# A minibinder against the bleomycin resistance protein

The binder covers a mostly helical surface of the bleomycin resistance protein, where two helices and their adjoining loops present small and hydrophobic side chains edged by polar ones.

Target sequence: MFVRNKLVPELMVTDIQTSLAFWVGCLGFNIAYQRPEDGFAYLDLNGAQVMLEQVEPNAGQWLTAELSKPFGRGINLQIDVETVAPLIEQLGVAQLQLYKACKDTWYRADDVEVGQREFIVQDPDGYLVRLVERLGERPVCSL

Starting binder, 64 residues: MSNIEKAMKWWERQGGEEKDEDLAEEAAKEVAEEMKGNEKNFYLQLYLFIALFKKLKKEREAKQ

Here is the predicted structure of the unmutated complex.
């Protein structure tokens, strides 16, 4: 039995097997449970949880409007990972183009800078997935 | 069902055209050969199959 997060986005997808190839096969998510007959999967990666549900025409699913790709317009899913390099390598093996190239960014926070290394990729339906590695803190070099 | 057969069924479900079946079969066989011993990781194999098929399709179109 796994512990459910209090907030879990559910993504409508065009083909659940294609999405699982990306989320599980490429990004390394685990299937916490699934209902293949319903086109549904609940995914977990070290506490980052998402649900996938396959769109079925005329099934009365909760769609706020007719879907067209890219899906998820206006949302991005930030997922913290231990390191981003292995994911970039896996995406490169499949020749997937990143939505945003990997970049280090340092932000001032009081007397230190806090760093993150991130890239953004789109899943098969266009959902933005932002993978973030925390780089820790460094001193501000001005005295 | 073998991972080759699963990949080909995925391809057919996606509306794969008969003219491209040879590329789909080539991609499925190449991934199965490369991933021998990793058959339990079906979704990784499907991911690599999709990527390889798209690459082969793009190369064929570039030659035309």
């Amino acid at each position: 039995m796994f512990v459910r997060n209090k907030l879990v986005p559910e993504l409508m997808v065009t083909d659940i097997q294609t999405s699982l190839a990306f989320w599980v096969g490429c990004l390394g998510f685990n299937i916490a449970y699934q209902r293949p007959e319903d086109g549904f999967a609940y995914l977990d990666l070290n506490g980052a949880q998402v649900m996938l549900e396959q769109v079925e025409p005329n099934a009365g699913q909760w769609l706020t409007a007719e879907l067209s790709k890219p899906f998820g317009r206006g949302i991005n899913l930030q997922i913290d990972v231990e390191t981003v390099a292995p994911l970039i390598e896996q995406l490169g093996v499949a020749q997937l183009q990143l939505y945003k190239a990997c970049k280090d960014t340092w932000y001032r926070a009081d007397d230190v800078e806090v760093g993150q290394r991130e890239f953004i990729v789109q899943d098969p339906d266009g959902y933005l997935v932002r993978l973030v590695e925390r780089l820790g803190e460094r001193p501000v070099c001005s005295l | 069902m073998s991972n080759i057969e699963k990949a080909m069924k995925w391809w057919e479900r996606q509306g794969g055209e008969e003219k491209d079946e040879d590329l789909a079969e080539e991609a499925a066989k190449e991934v199965a050969e490369e991933m021998k011993g990793n058959e339990k990781n079906f979704y990784l194999q499907l991911y690599l199959f999709i990527a390889l098929f798209k690459k082969l399709k793009k190369e064929r179109e570039a030659k035309q």

The binder's helix 3 lies across this surface, with Tyr43, Leu44, Leu46, Tyr47 and Ala51 making contact. From helix 1, Trp10, Arg13 and Gln14 gather around the target's Asp15. Every structure here, and every gain, loss or tie, is computed rather than measured. Each mutant is built on and compared with the baseline, the best design up to that point.

## 1. Leucine in place of Arg13

With leucine in place of the binder's Arg13, predicted affinity is lower. Arginine forms a salt bridge with the target's Asp15, which leucine cannot do. The mutant has no reliable pose, so the missing charge is only a likely cause.

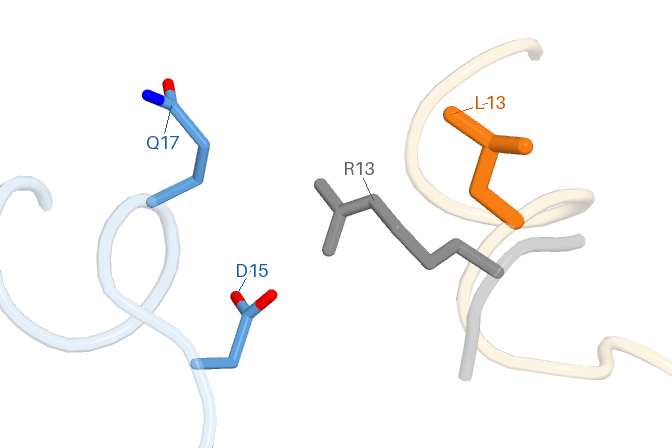
Leucine in place of Arg13 near target Asp15 and Gln17, with the old side chain gray, the new one orange and target residues blue. These views use one predicted model apiece and draw its polar contacts as dashes; the text goes by what most predictions agree on, which may be fewer bonds.

## 2. Tryptophan in place of Ala51

Tryptophan at binder position 51 makes the modelled interaction much weaker. Alanine rests against the target's Ala94, while the mutant cannot be placed with confidence. The gap probably suits a methyl group and is too tight for an indole.

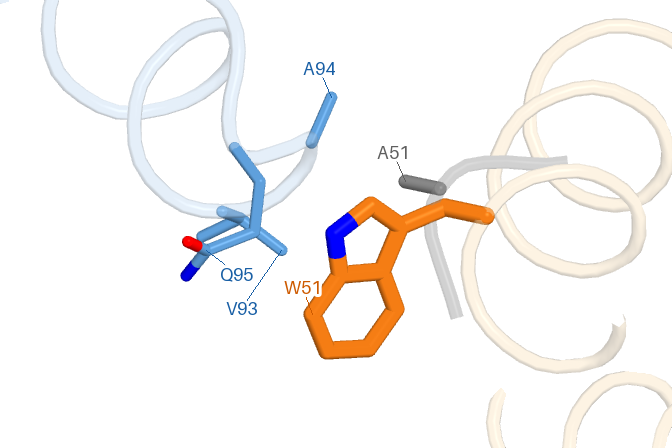
Tryptophan in place of Ala51, with target Val93, Ala94 and Gln95.

## 3. Phenylalanine in place of Gln45

Phenylalanine in place of the binder's Gln45 is predicted to improve binding, and this mutant becomes the baseline. Neither side chain touches the target consistently. Nearby, binder Tyr47 gains a hydrogen bond to the backbone of target Gln90 and loses contact with Leu96. The benefit may be indirect, but the contacts do not settle its cause.

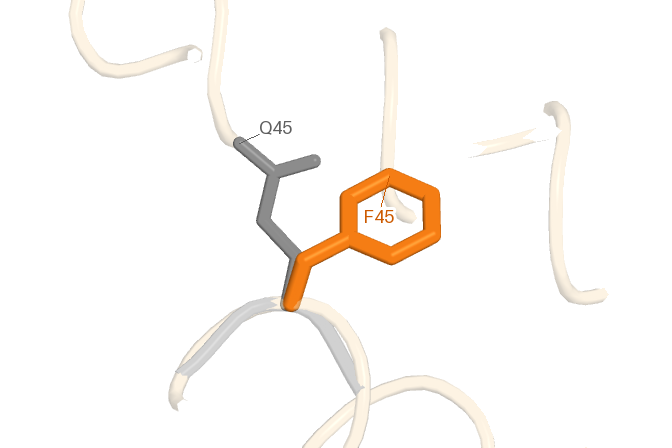
Phenylalanine in place of Gln45, with no target residue close enough to draw.

## 4. Phenylalanine in place of Leu44

The mutant with phenylalanine at position 44 is far less likely to bind, by the model. Leucine sits against the target's Gly25, and the replacement yields no dependable pose. A broad, rigid ring may fit poorly so close to the target's backbone.

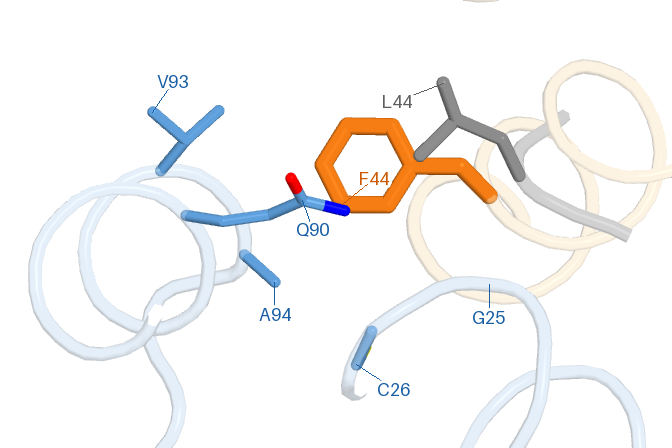
Phenylalanine in place of Leu44, with target Gly25, Cys26, Gln90, Val93 and Ala94.

## 5. Methionine in place of Leu46

Methionine in place of the binder's Leu46 is predicted to impair binding severely. Leucine packs against the target's Gln17 and Ala21; with methionine, the binder's placement becomes uncertain. Both are hydrophobic, so leucine's branched shape may be what counts.

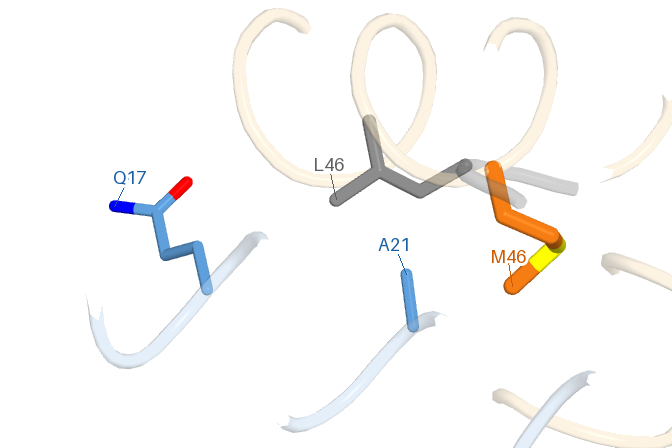
Methionine in place of Leu46, with target Gln17 and Ala21.

## 6. Lysine in place of Ile50

Predicted affinity is much lower with lysine at position 50. Isoleucine only grazes the target's Thr18 and Ala21, yet the mutant has no trustworthy pose. Lysine may bring a charge into a sheltered spot that offers it no partner.

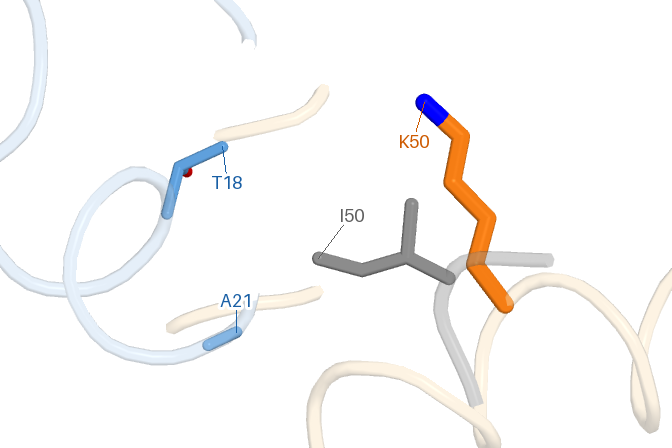
Lysine in place of Ile50, with target Thr18 and Ala21.

## 7. Phenylalanine in place of Tyr47

With phenylalanine in place of the binder's Tyr47, the modelled interaction gets stronger, and the mutation is carried forward. Removing the hydroxyl gives up the hydrogen bond and packing with target Gln90. The ring keeps Ala21, Cys26 and Ala94 and now also meets Phe22 and Leu96. Fuller contact with this hydrophobic pocket appears to outweigh the lost bond.

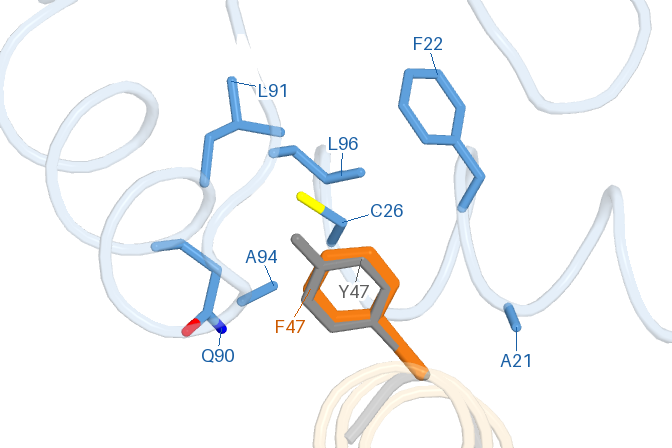
Phenylalanine in place of Tyr47, with target Ala21, Phe22, Cys26, Gln90, Leu91, Ala94 and Leu96.

## 8. Arginine in place of Lys57

Arginine at position 57 leaves the binder less likely to bind, by the model. Neither residue holds a steady target contact. Elsewhere, binder Glu39 hydrogen-bonds to target Gln34 and binder Lys40 reaches Val24 and Gly28, while Trp10 loses its hold on Asp15 and Thr18. That exchange may be unfavorable, though why this mutation causes it is unclear.

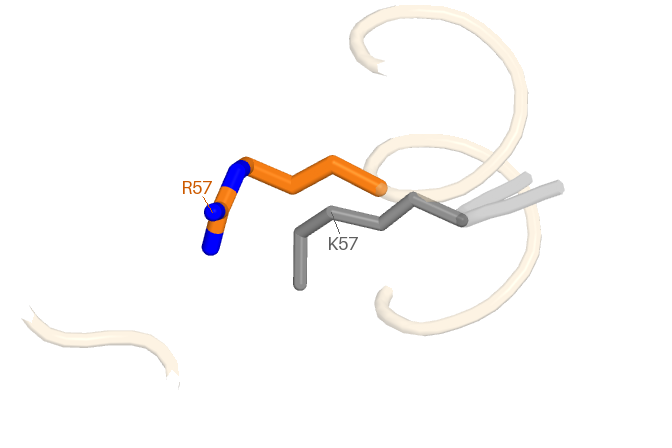
Arginine in place of Lys57, with no target residue within drawing range.

## 9. Lysine in place of Ala51

Lysine in place of the binder's Ala51 sharply lowers predicted affinity. Where alanine fits against target Ala94, lysine gives no credible pose. Together with the tryptophan result, this suggests little room for a large side chain, charged or not.

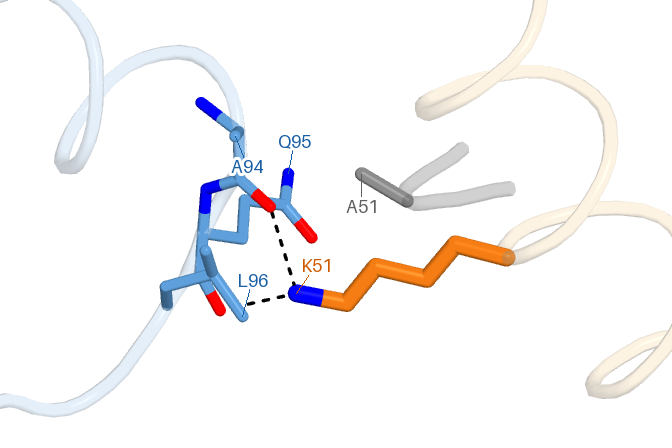
Lysine in place of Ala51, with target Ala94, Gln95 and Leu96.

## 10. Tyrosine in place of Gln14, phenylalanine in place of Tyr43, lysine in place of Ile50

These three mutations together make the modelled interaction far weaker. In the baseline, Gln14 hydrogen-bonds to target Asp15, Tyr43 lies against Leu20, Ala21, Val24 and Ile31, and Ile50 brushes Thr18 and Ala21. The mutant's pose is unresolved. Lys50 is very damaging alone, so the other two mutations cannot be judged.

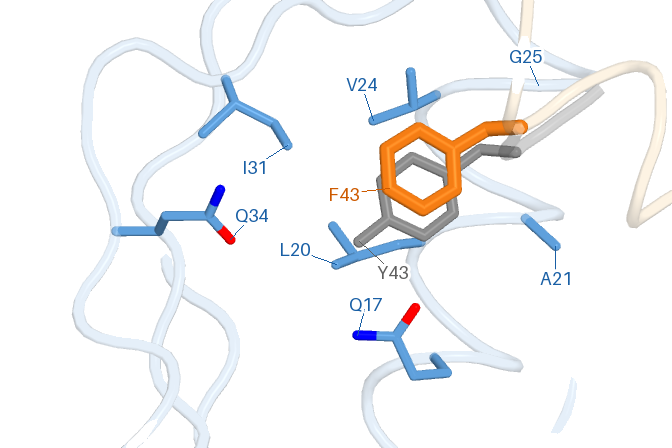
Phenylalanine in place of Tyr43, with target Gln17, Leu20, Ala21, Val24, Gly25, Ile31 and Gln34.

## 11. Leucine in place of Phe42

Leucine in place of the binder's Phe42 is predicted to impair binding greatly. Phenylalanine just reaches the target's Gln17, and leucine makes no lasting contact. So small a change does not explain the drop; the ring may support the binder's own fold.

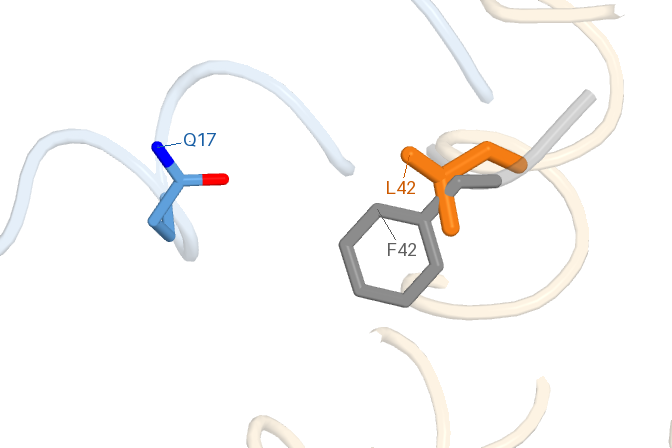
Leucine in place of Phe42, with target Gln17.

## 12. Tryptophan in place of Phe47

Predicted affinity is about the same with tryptophan at position 47, and the baseline keeps phenylalanine. The indole touches the same pocket residues and adds a hydrogen bond to the backbone of target Ala94. Binder Leu44 and Leu48 also gain contact with Ala94, and Leu48 with Gln95. However, Trp10 lets go of Thr18 and Arg13 loses its salt bridge to Asp15, so gains and losses may cancel.

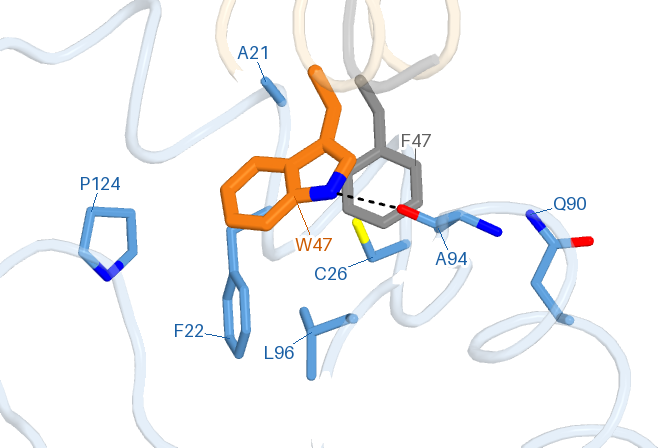
Tryptophan in place of Phe47, with target Ala21, Phe22, Cys26, Gln90, Ala94, Leu96 and Pro124.

## 13. Lysine in place of Arg13, arginine in place of Leu44, tryptophan in place of Phe47

This triple mutant is more likely to bind, by the model, and becomes the baseline. Lys13 preserves the salt bridge to target Asp15. Arg44 trades leucine's packing on Gly25 for hydrogen bonds to that residue's backbone and to Gln90, which suits a flexible side chain with a polar tip. Trp47 adds Gly25 and Leu91 to its pocket contacts.

Further along the binder, Ala51 meets target Val93, Lys54 hydrogen-bonds to the Ala94 backbone and Lys58 to Gln95, while Tyr43 loses Ala21. Tryptophan alone is neutral and the other two mutations are not tested singly, so the credit belongs to the combination.

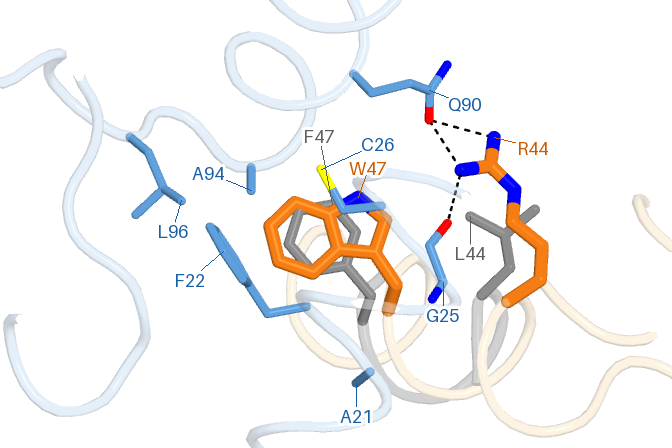
Tryptophan in place of Phe47 and arginine in place of Leu44, with target Ala21, Phe22, Gly25, Cys26, Gln90, Ala94 and Leu96.

## 14. Leucine in place of Tyr43

The modelled interaction gets much weaker with leucine at position 43. Tyrosine hydrogen-bonds to target Gln17 and spreads over Gln17, Leu20, Val24 and Ile31, whereas the mutant has no settled pose. Leucine lacks the hydroxyl and is probably too short to span this patch.

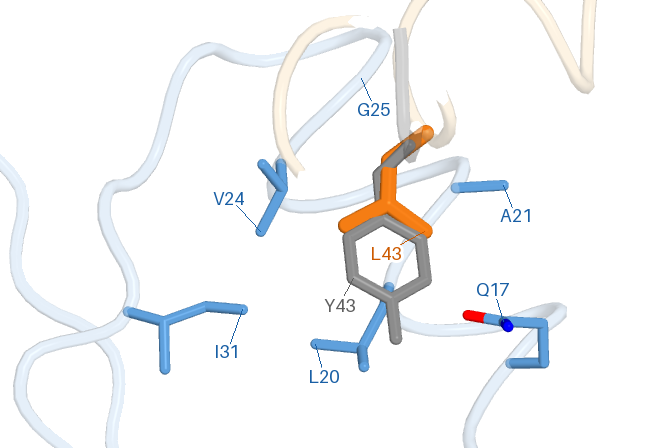
Leucine in place of Tyr43, with target Gln17, Leu20, Ala21, Val24, Gly25 and Ile31.

## 15. Tyrosine in place of Lys13

Tyrosine in place of the binder's Lys13 brings a steep fall in predicted affinity. It cannot reproduce the salt bridge to target Asp15, and the model finds no convincing placement. As with leucine, losing the positive charge is the likely cause.

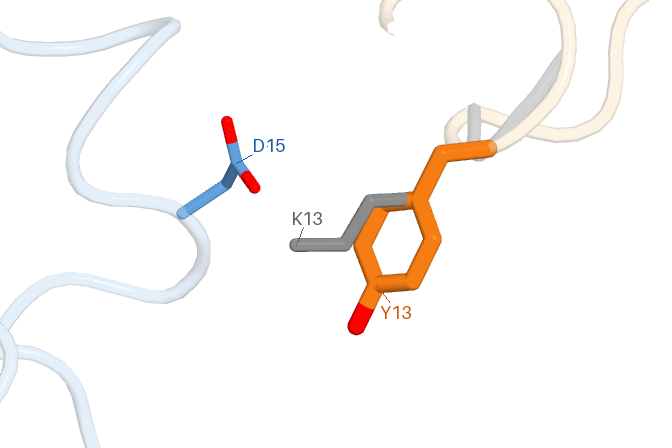
Tyrosine in place of Lys13 near target Asp15, with the mutant laid onto the earlier design's pose.

## 16. Arginine in place of Lys58

Arginine at position 58 leaves predicted affinity essentially unchanged, so the baseline keeps lysine. Both hydrogen-bond to the target's Gln95, and arginine also packs against it. Either long, basic side chain seems adequate here.

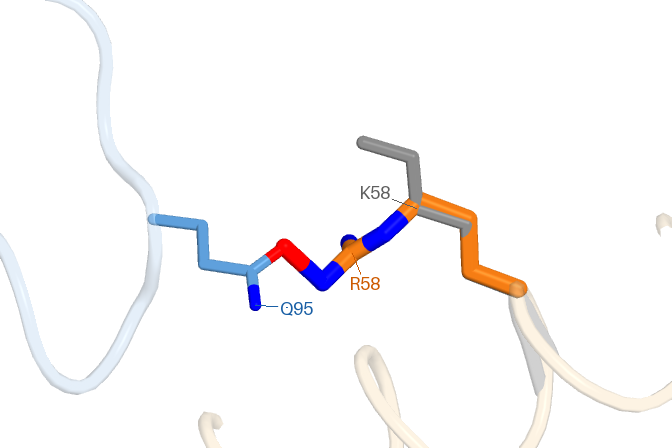
Arginine in place of Lys58, with target Gln95.

## What this target wants from a binder

The best design is mutant 13, which differs from the start by Lys13, Arg44, Phe45 and Trp47. It has a confidently modelled interface and much higher predicted affinity than the starting binder.

Final binder: MSNIEKAMKWWEKQGGEEKDEDLAEEAAKEVAEEMKGNEKNFYRFLWLFIALFKKLKKEREAKQ

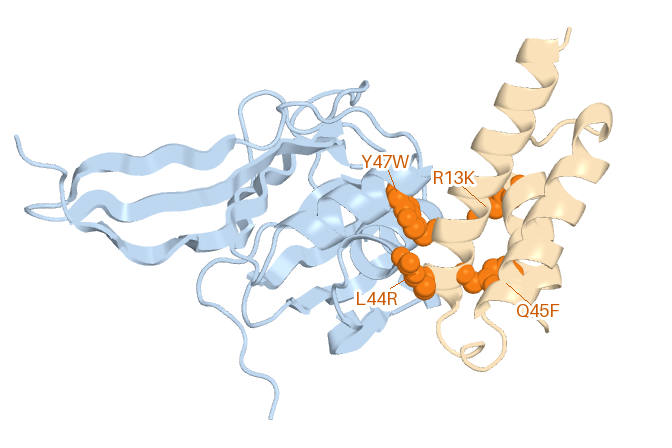
The whole final complex, with the target pale blue, the binder pale orange and the side chains that differ from the start as orange spheres.

The predictions favor an aromatic core on helix 3: phenylalanine or tryptophan at 47 in the pocket around target Phe22, Cys26 and Leu96, and tyrosine at 43 across Leu20, Val24 and Ile31. Beside it they favor leucine at 46 and a small residue at 51, facing target Ala94. Phe42, Phe45 and Ile50 are preferred to the alternatives tried, despite little or no direct contact.

At the edges, the model prefers a positive charge at 13 for target Asp15, with Trp10 bonding to Asp15 and Thr18 alongside. Arg44, as part of its combination, and the lysines at 54 and 58 supply hydrogen bonds to the target's backbone and glutamines.

The predictions argue against bulk at 51, lysine at 50, phenylalanine at 44, leucine at 43 and uncharged residues at 13. Even conservative swaps, such as methionine at 46 or arginine at 57, can carry a predicted cost.